Tuning a nanobody against an anti-sigma factor antagonist

The target is an anti-sigma factor antagonist: MDVQVKDDIRIIKFSGAILKVDSDEIEKELSKLTQSSVKKIILDLTKVHNICSTALGIFVATKRKLKPMNGDIKVIVVDEDLIQLFEITMLDKVFEIFPDLSAAMEGFQLDEEDSN

The starting nanobody, numbered sequentially rather than by an antibody scheme: QVQLVESGGGLVQPGGSLRLSCAASGSTADFSVMGWYRQAPGKQRELVAHINIYGTTNYADSVKGRFTISRDNAKNTVYLQMNSLKPEDTAVYYCNERLMYLDVERGRITGFLESWGQGTQVTVSS

Co-folded model of the target and the binder:
């Protein structure tokens, strides 16, 4: 799990399979970000081929924490099996899904323009 | 094999209320989406509402503000509270569950199962 900083956005990159054993570390790191003034998170799942339900639940809970702060989580997904997982589980109704980092970052830019 | 048992349908006057419930029996999976679809005579089956294990909901526009879906994960049961019922809500209501299975050894989702209930009639008529 790697974290990059671009402007006021935190980009968290995962790889491989995100399993239940990984969930405690993920929750800890996301809690640190939401407890600091971080409001904009990008989850980069481009190298991910599977995610457990516990980890996805942590992402949902984090988005809920960011909502009253006018923050959000945006997700980069390219793997077709993972896109299908988001669709079947209704997580495509929770998260905006983007094909790459540029698109996800532009999505935050557009959100700022719409809120003005 | 998942079996879905629906209850709560019936005849009600316009403006009335009904509560549908659907209990699923069978093994649990990593992911579950439960919901309600309906089919009126001569029409296609349409989504009414569905809900995931995290409590995320989605409603058809025609029922927003009148219907509420909820679930009890411990009982593997979904509920549909239907208020302010209209003649247009008359249909057979079907419970649906979509299950996904995780293959931990491969790190891939390897299984999908969709199950339907037998349907319960809801009739809204004076």
């Amino acid at each position: 799990m790697d974290v990059q900083v671009k402007d006021d956005i935190r980009i968290i990159k995962f790889s491989g399979a995100i399993l239940k054993v990984d969930s405690d570390e993920i929750e800890k790191e996301l809690s640190k970000l939401t407890q600091s003034s971080v409001k904009k998170i990008i989850l980069d799942l481009t190298k991910v081929h599977n995610i457990c339900s516990t980890a996805l639940g942590i992402f949902v809970a984090t988005k809920r924490k960011l909502k009253p702060m006018n923050g959000d989580i945006k997700v980069i997904v390219v793997d077709e099996d993972l896109i299908q997982l988001f669709e079947i589980t209704m997580l495509d109704k929770v998260f905006e899904i983007f094909p790459d980092l540029s698109a996800a970052m532009e999505g935050f830019q557009l959100d700022e323009e719409d809120s003005n | 094999q998942v079996q879905l048992v629906e209850s709560g349908g019936g005849l009600v006057q316009p403006g009335g209320s009904l509560r549908l419930s659907c209990a699923a029996s069978g093994s649990t999976a990593d992911f579950s989406v439960m919901g309600w679809y309906r089919q009126a005579p001569g029409k296609q089956r349409e989504l009414v509402a569905h809900i995931n294990i995290y409590g995320t909901t989605n409603y058809a526009d025609s029922v927003k503000g009148r219907f509420t879906i909820s679930r009890d994960n411990a009982k593997n049961t979904v509920y549909l509270q239907m208020n302010s019922l209209k003649p247009e809500d008359t249909a057979v209501y079907y419970c649906n569950e979509r299950l996904m299975y995780l293959d931990v050894e491969r790190g891939r989702i390897t299984g999908f199962l969709e199950s339907w209930g037998q349907g319960t009639q809801v009739t809204v008529s004076s």

All structures and outcomes here are computed predictions, and none has been checked by experiment.

Step 1. Q: What does Leu102→Phe do to binding? A: Nothing notable; predicted binding holds steady. In the binder's CDR3 loop, Leu102 rests against target Asn50. Phenylalanine keeps that contact and also reaches target Leu85, but the extra hydrophobic contact brings no clear gain. The starting design remains the parent, the best design so far, on which the next step builds.

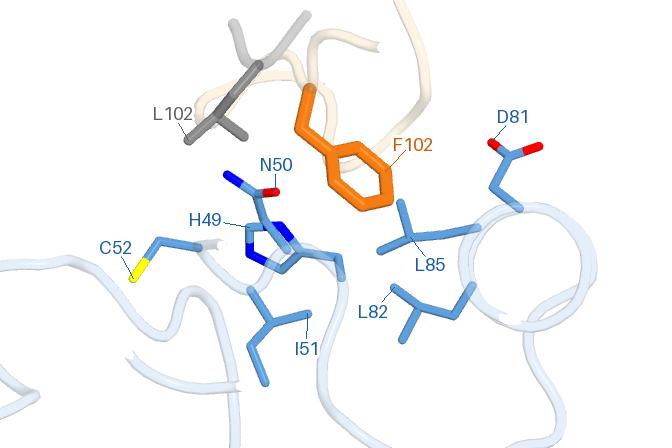
Leu102→Phe near target Asn50 and Leu85, with the old side chain in gray, the new one in orange and target residues in blue. In every panel, a dashed line is a polar contact in that particular model; the text counts only contacts that most of the models share.

Step 2. Q: What does Phe31→Ser do to the binder's affinity for the target? A: It lowers predicted affinity. Phe31, in CDR1, lies against target Cys52, Ser53, Leu56, Leu85 and Thr89. With serine, the binder has no reliable placement on the target, probably because so small a side chain cannot cover this largely nonpolar patch. The parent stays.

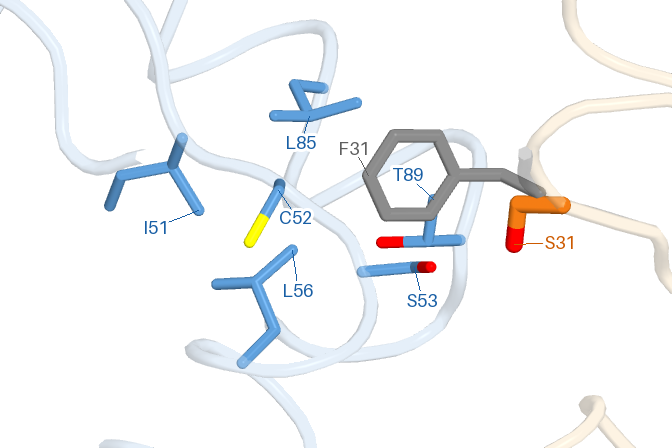
Phe31→Ser among target Cys52, Ser53, Leu56, Leu85 and Thr89.

Step 3. Q: How does binding shift, if at all, with Tyr54→Ala/Arg108→Asp? A: It is predicted to shift sharply downward. Tyr54, in CDR2, sits against target Leu56, Gly57, Val60 and Leu91 and hydrogen-bonds to the backbone of target Ser53. Arg108, in CDR3, only grazes target His49, Asn50 and Asp81. The variant cannot be placed with confidence. Losing the ring seems the likelier cause, though the charge reversal near target Asp81 may contribute. Neither substitution is kept.

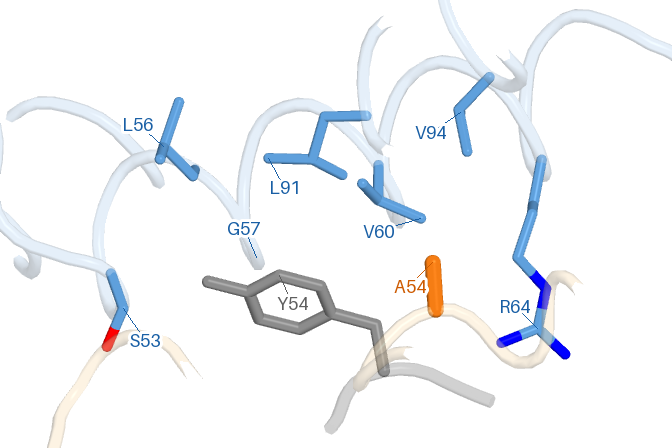
Tyr54→Ala with target Ser53, Leu56, Gly57, Val60 and Leu91.

Step 4. Q: Verdict on Val33→Met/Phe112→Ser? A: Strongly detrimental, as modelled. Val33 in CDR1 touches target Thr89 and Met90, while Phe112 in CDR3 leans on target Ile88. No dependable complex emerges for the variant. Methionine may be too long for its space, or serine may leave target Ile88 uncovered, but the two effects cannot be separated. The parent is unchanged.

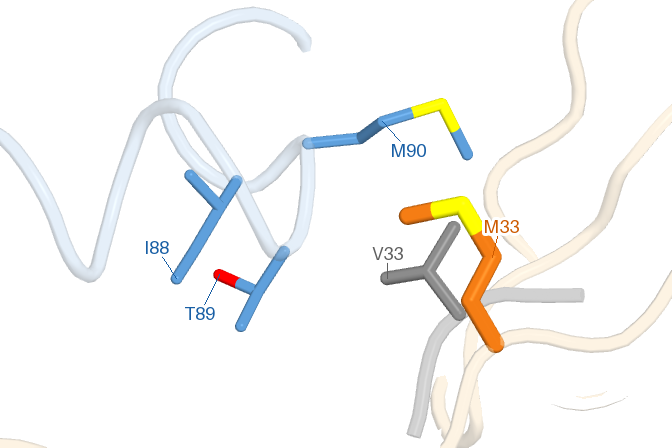
Val33→Met beside target Ile88, Thr89 and Met90.

Step 5. Q: True or false: relative to the parent, Asn52→Gly/Tyr54→Ser would favor binding. A: False; it is predicted to disfavor binding heavily. Asn52, in CDR2, hydrogen-bonds to the backbone of target Thr89 and touches target Met90. Glycine has no side chain to do either, and serine cannot span the hydrophobic surface under binder Tyr54. Either loss could explain why the variant finds no convincing fit, and both substitutions are dropped.

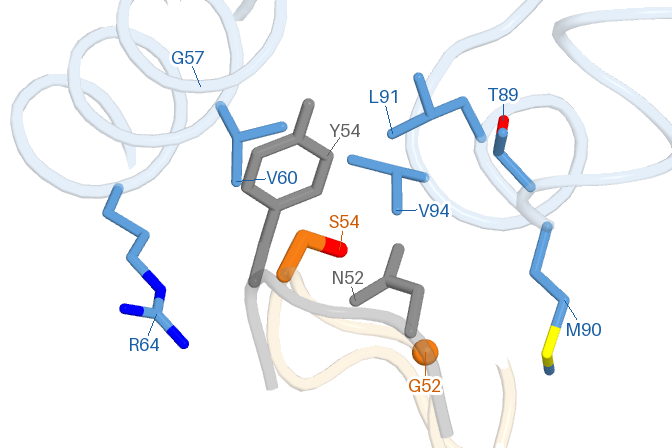
Asn52→Gly/Tyr54→Ser with target Val60, Thr89, Met90 and Leu91.

Step 6. Q: How is the thermodynamic favorability of binding affected by Thr56→Ser/Asn58→Leu? A: It is expected to go down. In the parent's CDR2, Thr56 meets target Val94 and Asn58 meets target Lys93. Serine gives up a methyl group beside the valine, and leucine puts a greasy side chain beside the charged lysine. Either might hurt, but the variant's position on the target is uncertain. The parent stands.

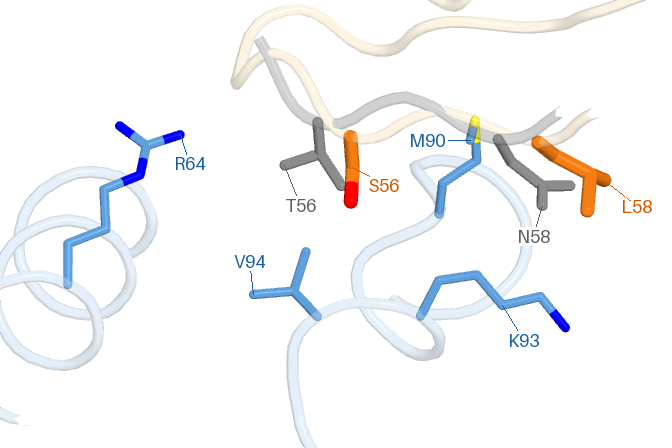
Thr56→Ser/Asn58→Leu near target Lys93 and Val94.

Step 7. Q: What does Phe31→Tyr/Leu102→Asn do to binding? A: It strengthens predicted binding. Binder Tyr31 keeps most of the old ring's contacts and adds hydrogen bonds to the backbone of target Ile51 and Ser53. Binder Asn102 hydrogen-bonds to target Asn50, which leucine merely touched, and to the backbone of target Ile51. This stretch of the target appears to welcome polar partners, although neither substitution can take the credit alone. The variant becomes the parent.

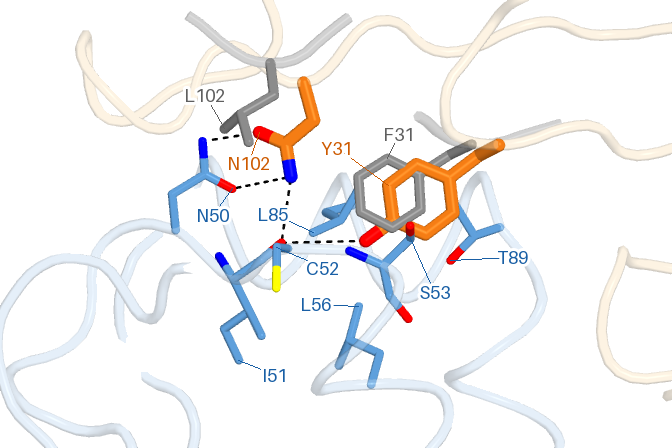
Phe31→Tyr/Leu102→Asn with target Asn50, Ile51, Ser53 and Leu85.

Step 8. Q: What does Ile51→Phe/Gly107→Ile do to affinity? A: It lowers computed affinity. The binder's Ile51, in CDR2, skims target Met90, whereas phenylalanine makes no lasting contact. In CDR3, Gly107 brushes target His49 and Asn50, and isoleucine makes only glancing contacts with target Leu19 and Asn50 through Ser53. The binder also shifts. Its Leu47 and His50 gain contacts with target Met90 and Lys93, but its Tyr31 loses its hydrogen bonds to the target backbone and its contact with target Leu85. The added bulk may push the binder out of a better fit, and the pair is not kept.

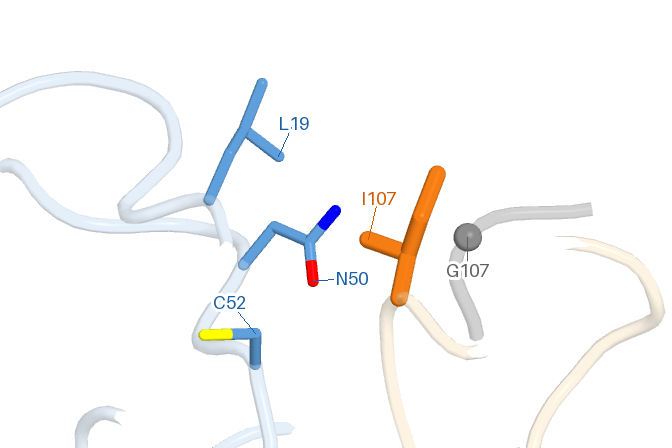
Gly107→Ile near target Leu19, Asn50 and Cys52, with the old binder overlaid on the new pose.

Step 9. Q: How does binding shift, if at all, with Tyr31→Phe/Val104→Tyr? A: Modelled binding shifts upward. Binder position 31 returns to phenylalanine, giving up the hydroxyl's hydrogen bonds while the ring keeps its neighbors. In CDR3, Tyr104 retains valine's contact with target Leu19 and extends to target Cys52. Binder Asp30 also gains hydrogen bonds to the side chain and backbone of target Ser53. Together these gains may outweigh the lost hydroxyl. This is the new parent, still carrying Asn102.

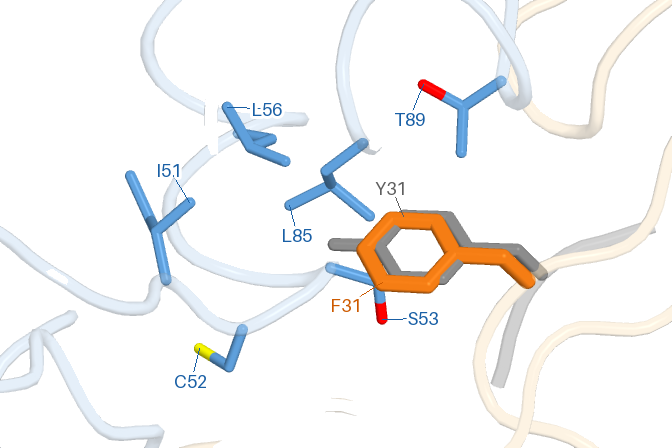
Tyr31→Phe among target Ile51, Ser53, Leu56, Leu85 and Thr89.

Step 10. Q: Verdict on Asn52→His? A: Severely detrimental, by prediction. The variant has no trustworthy bound arrangement, and here a single substitution is responsible. Asparagine's compact amide bonds to the backbone of target Thr89 while fitting beside target Met90. Histidine can form hydrogen bonds too, but its larger ring probably cannot match that geometry. The binder keeps Asn52.

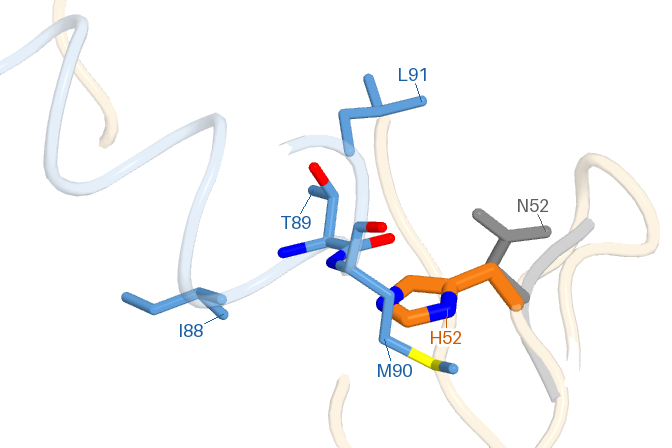
Asn52→His near target Thr89 and Met90, with the variant overlaid on the parent's pose.

Step 11. Q: True or false: relative to the parent, Tyr54→Lys/Asp103→Glu would favor binding. A: False; predicted binding is far weaker. Asp103, in CDR3, has only a faint contact with target Asn50, so suspicion falls on the lysine. It removes a ring and would bring a positive charge toward target Leu56, Val60 and Leu91, close to the target's positive Arg64. This remains an inference, since the substitutions come together and the variant cannot be reliably positioned. The parent stays.

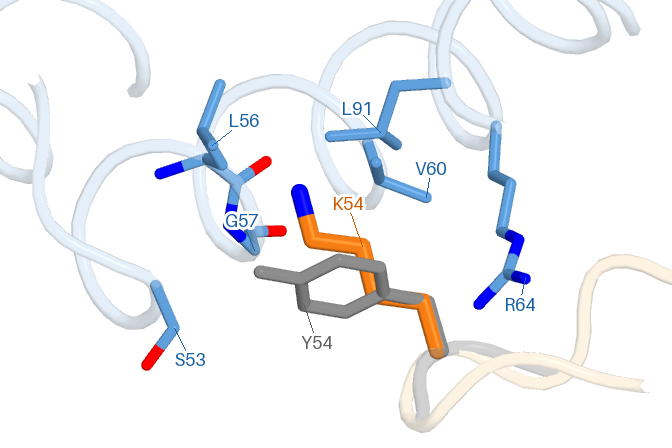
Tyr54→Lys near target Leu56, Val60, Arg64 and Leu91, with the variant overlaid on the parent's pose.

Step 12. Q: How is the favorability of binding affected by Asn58→Thr? A: It is essentially unaffected in the prediction. Binder Asn58 rests against target Lys93, while threonine only brushes that lysine and target Met90. Close contact here seems dispensable, at least with a small polar replacement. The parent retains Asn58.

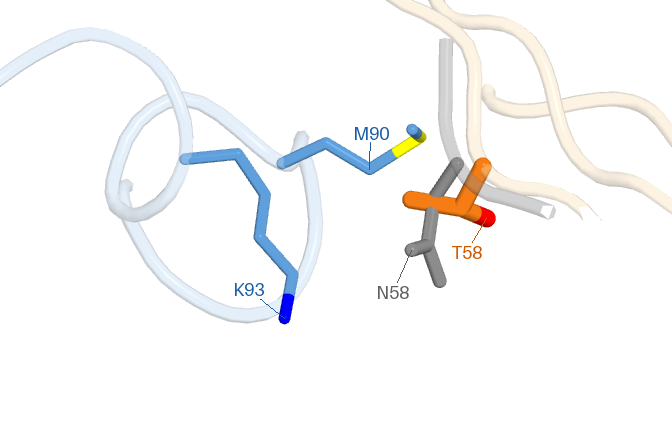
Asn58→Thr beside target Met90 and Lys93.

Step 13. Q: What does Ile53→Tyr do to binding? A: It greatly weakens predicted binding. Ile53, in CDR2, scarcely reaches target Ser53, and tyrosine holds no persistent contact. Elsewhere, binder Asp30 loses its bond to the backbone of target Ser53, binder Asn102 its bond to target Asn50, and binder Tyr104 its contact with target Cys52. New contacts from binder Phe31 to target Cys52 and from binder Ile109 to target Leu82 do not compensate. The bulky ring may disturb the neighboring loops, and it is not carried forward.

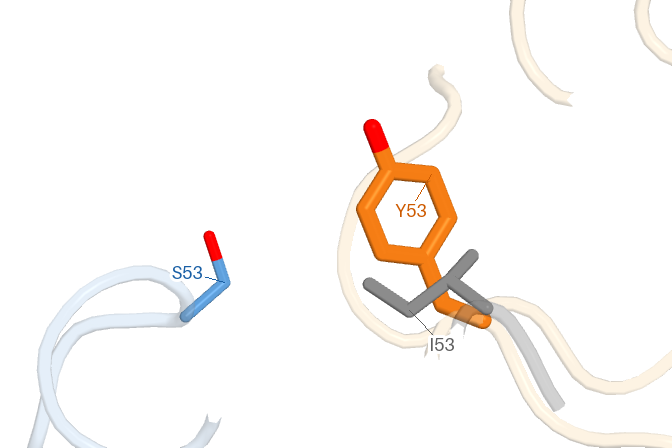
Ile53→Tyr near target Ser53.

Step 14. Q: What does Phe112→Asn do to affinity? A: It raises predicted affinity. Asparagine still touches target Ile88, so that contact does not need a ring. Binder Arg98 now joins it there, while binder Phe31 and Asn102 settle against target Cys52 and Asn50, respectively. In exchange, binder Asp30 loses its bonds to target Ser53, and binder Tyr104 leaves target Cys52. The smaller side chain may let CDR3 seat better, though this mixed trade does not clearly explain the gain. The variant becomes the parent.

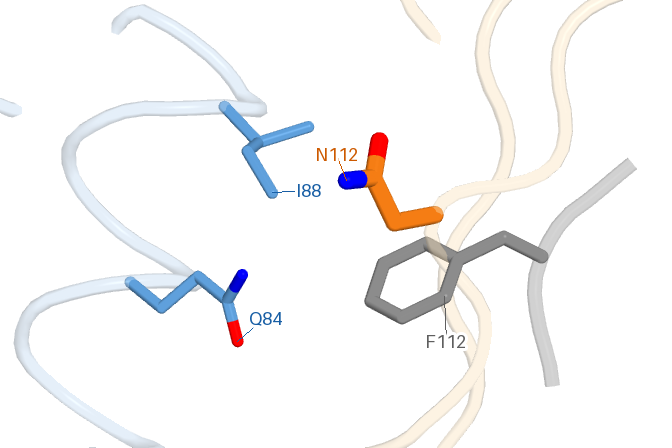
Phe112→Asn beside target Gln84 and Ile88.

Step 15. Q: How does binding shift, if at all, with Tyr54→Phe? A: Predicted binding does not shift appreciably. The hydrogen bond to the backbone of target Ser53 disappears, but the ring still covers target Leu56, Gly57, Val60 and Leu91, and the binder's backbone still bonds to target Arg64. The ring therefore seems to matter more than its hydroxyl. The parent keeps Tyr54.

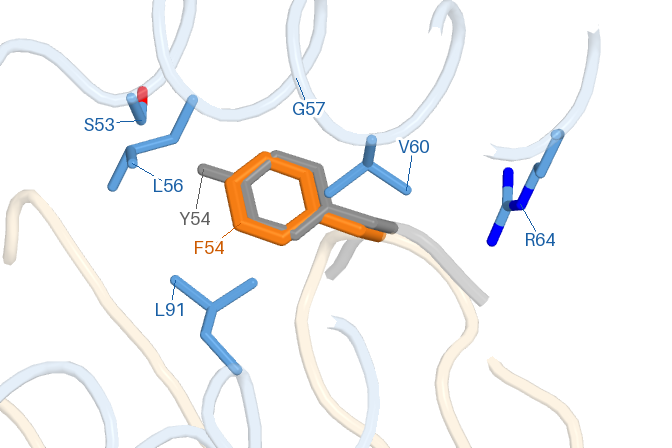
Tyr54→Phe with target Ser53, Leu56, Val60, Arg64 and Leu91.

Step 16. Q: Verdict on Val33→Ile/Tyr104→Lys? A: Highly detrimental, as computed. Isoleucine preserves valine's contacts with target Thr89 and Met90, but binder Asn52 loses touch with that methionine. Binder Tyr104 lies against target Leu19 and Asn50 in the parent, whereas lysine finds no stable partner. Crowding at position 33, loss of the ring at 104, or both could be responsible. Neither substitution is kept.

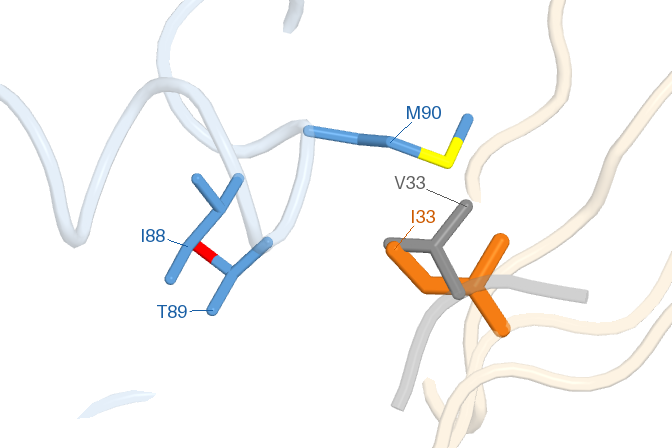
Val33→Ile beside target Ile88, Thr89 and Met90.

Step 17. Q: True or false: relative to the parent, Ile53→Leu would favor binding. A: True, according to the prediction. Both side chains only graze target Ser53, and the new contact appears elsewhere, between binder Met100 and target Gln84. Leucine has the same size but branches farther from the backbone, which may help the loops settle. The local contacts do not explain the gain. The substitution is kept.

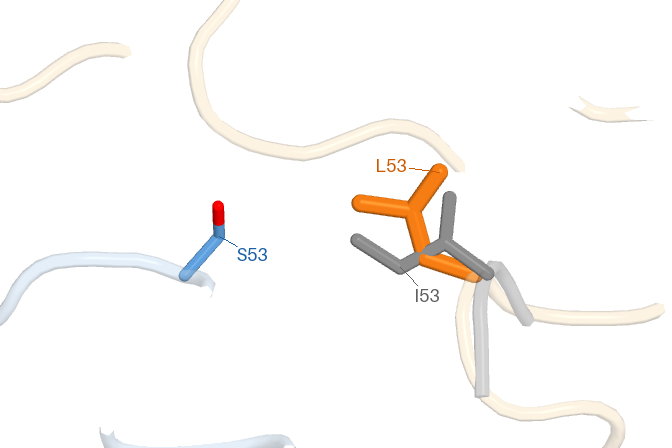
Ile53→Leu near target Ser53.

The best design overall carries Ile53→Leu/Leu102→Asn/Val104→Tyr/Phe112→Asn. Its interface is modelled with confidence, and it is predicted to bind far better than the starting nanobody.

Its sequence: QVQLVESGGGLVQPGGSLRLSCAASGSTADFSVMGWYRQAPGKQRELVAHINLYGTTNYADSVKGRFTISRDNAKNTVYLQMNSLKPEDTAVYYCNERLMYNDYERGRITGNLESWGQGTQVTVSS

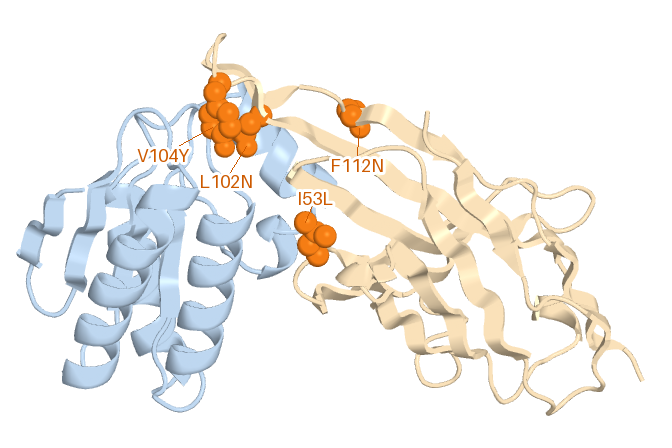
The final complex, with the target in pale blue, the binder in pale orange and the side chains that differ from the start as orange spheres.

What does this target want from a binder? The predictions favor aromatic rings at binder positions 31 and 54, the first against target Leu56, Leu85 and Thr89, the second against target Leu56, Gly57, Val60 and Leu91. Tyrosine and phenylalanine serve about equally at 54. At target Thr89 and Met90, they favor keeping the binder's compact Val33 and hydrogen-bonding Asn52.

In CDR3, the favored design offers Asn102 to target Asn50 and Ile51, and Tyr104 to target Ala17, Leu19 and Asn50, though neither is tested alone. Binder Arg98, Met100 and Asn112 gather around target Ile88, with asparagine preferred over phenylalanine at 112. Binder Arg108 forms a salt bridge with target Asp81, and binder Ile109 covers target Leu82 and Leu85.

The predictions argue against serine at binder position 31, histidine at 52 and tyrosine at 53, where leucine does best despite hardly meeting the target. On the weaker evidence of paired substitutions, they also discourage small or charged residues at 54, lysine at 104, and extra bulk at 33, 51 or 107.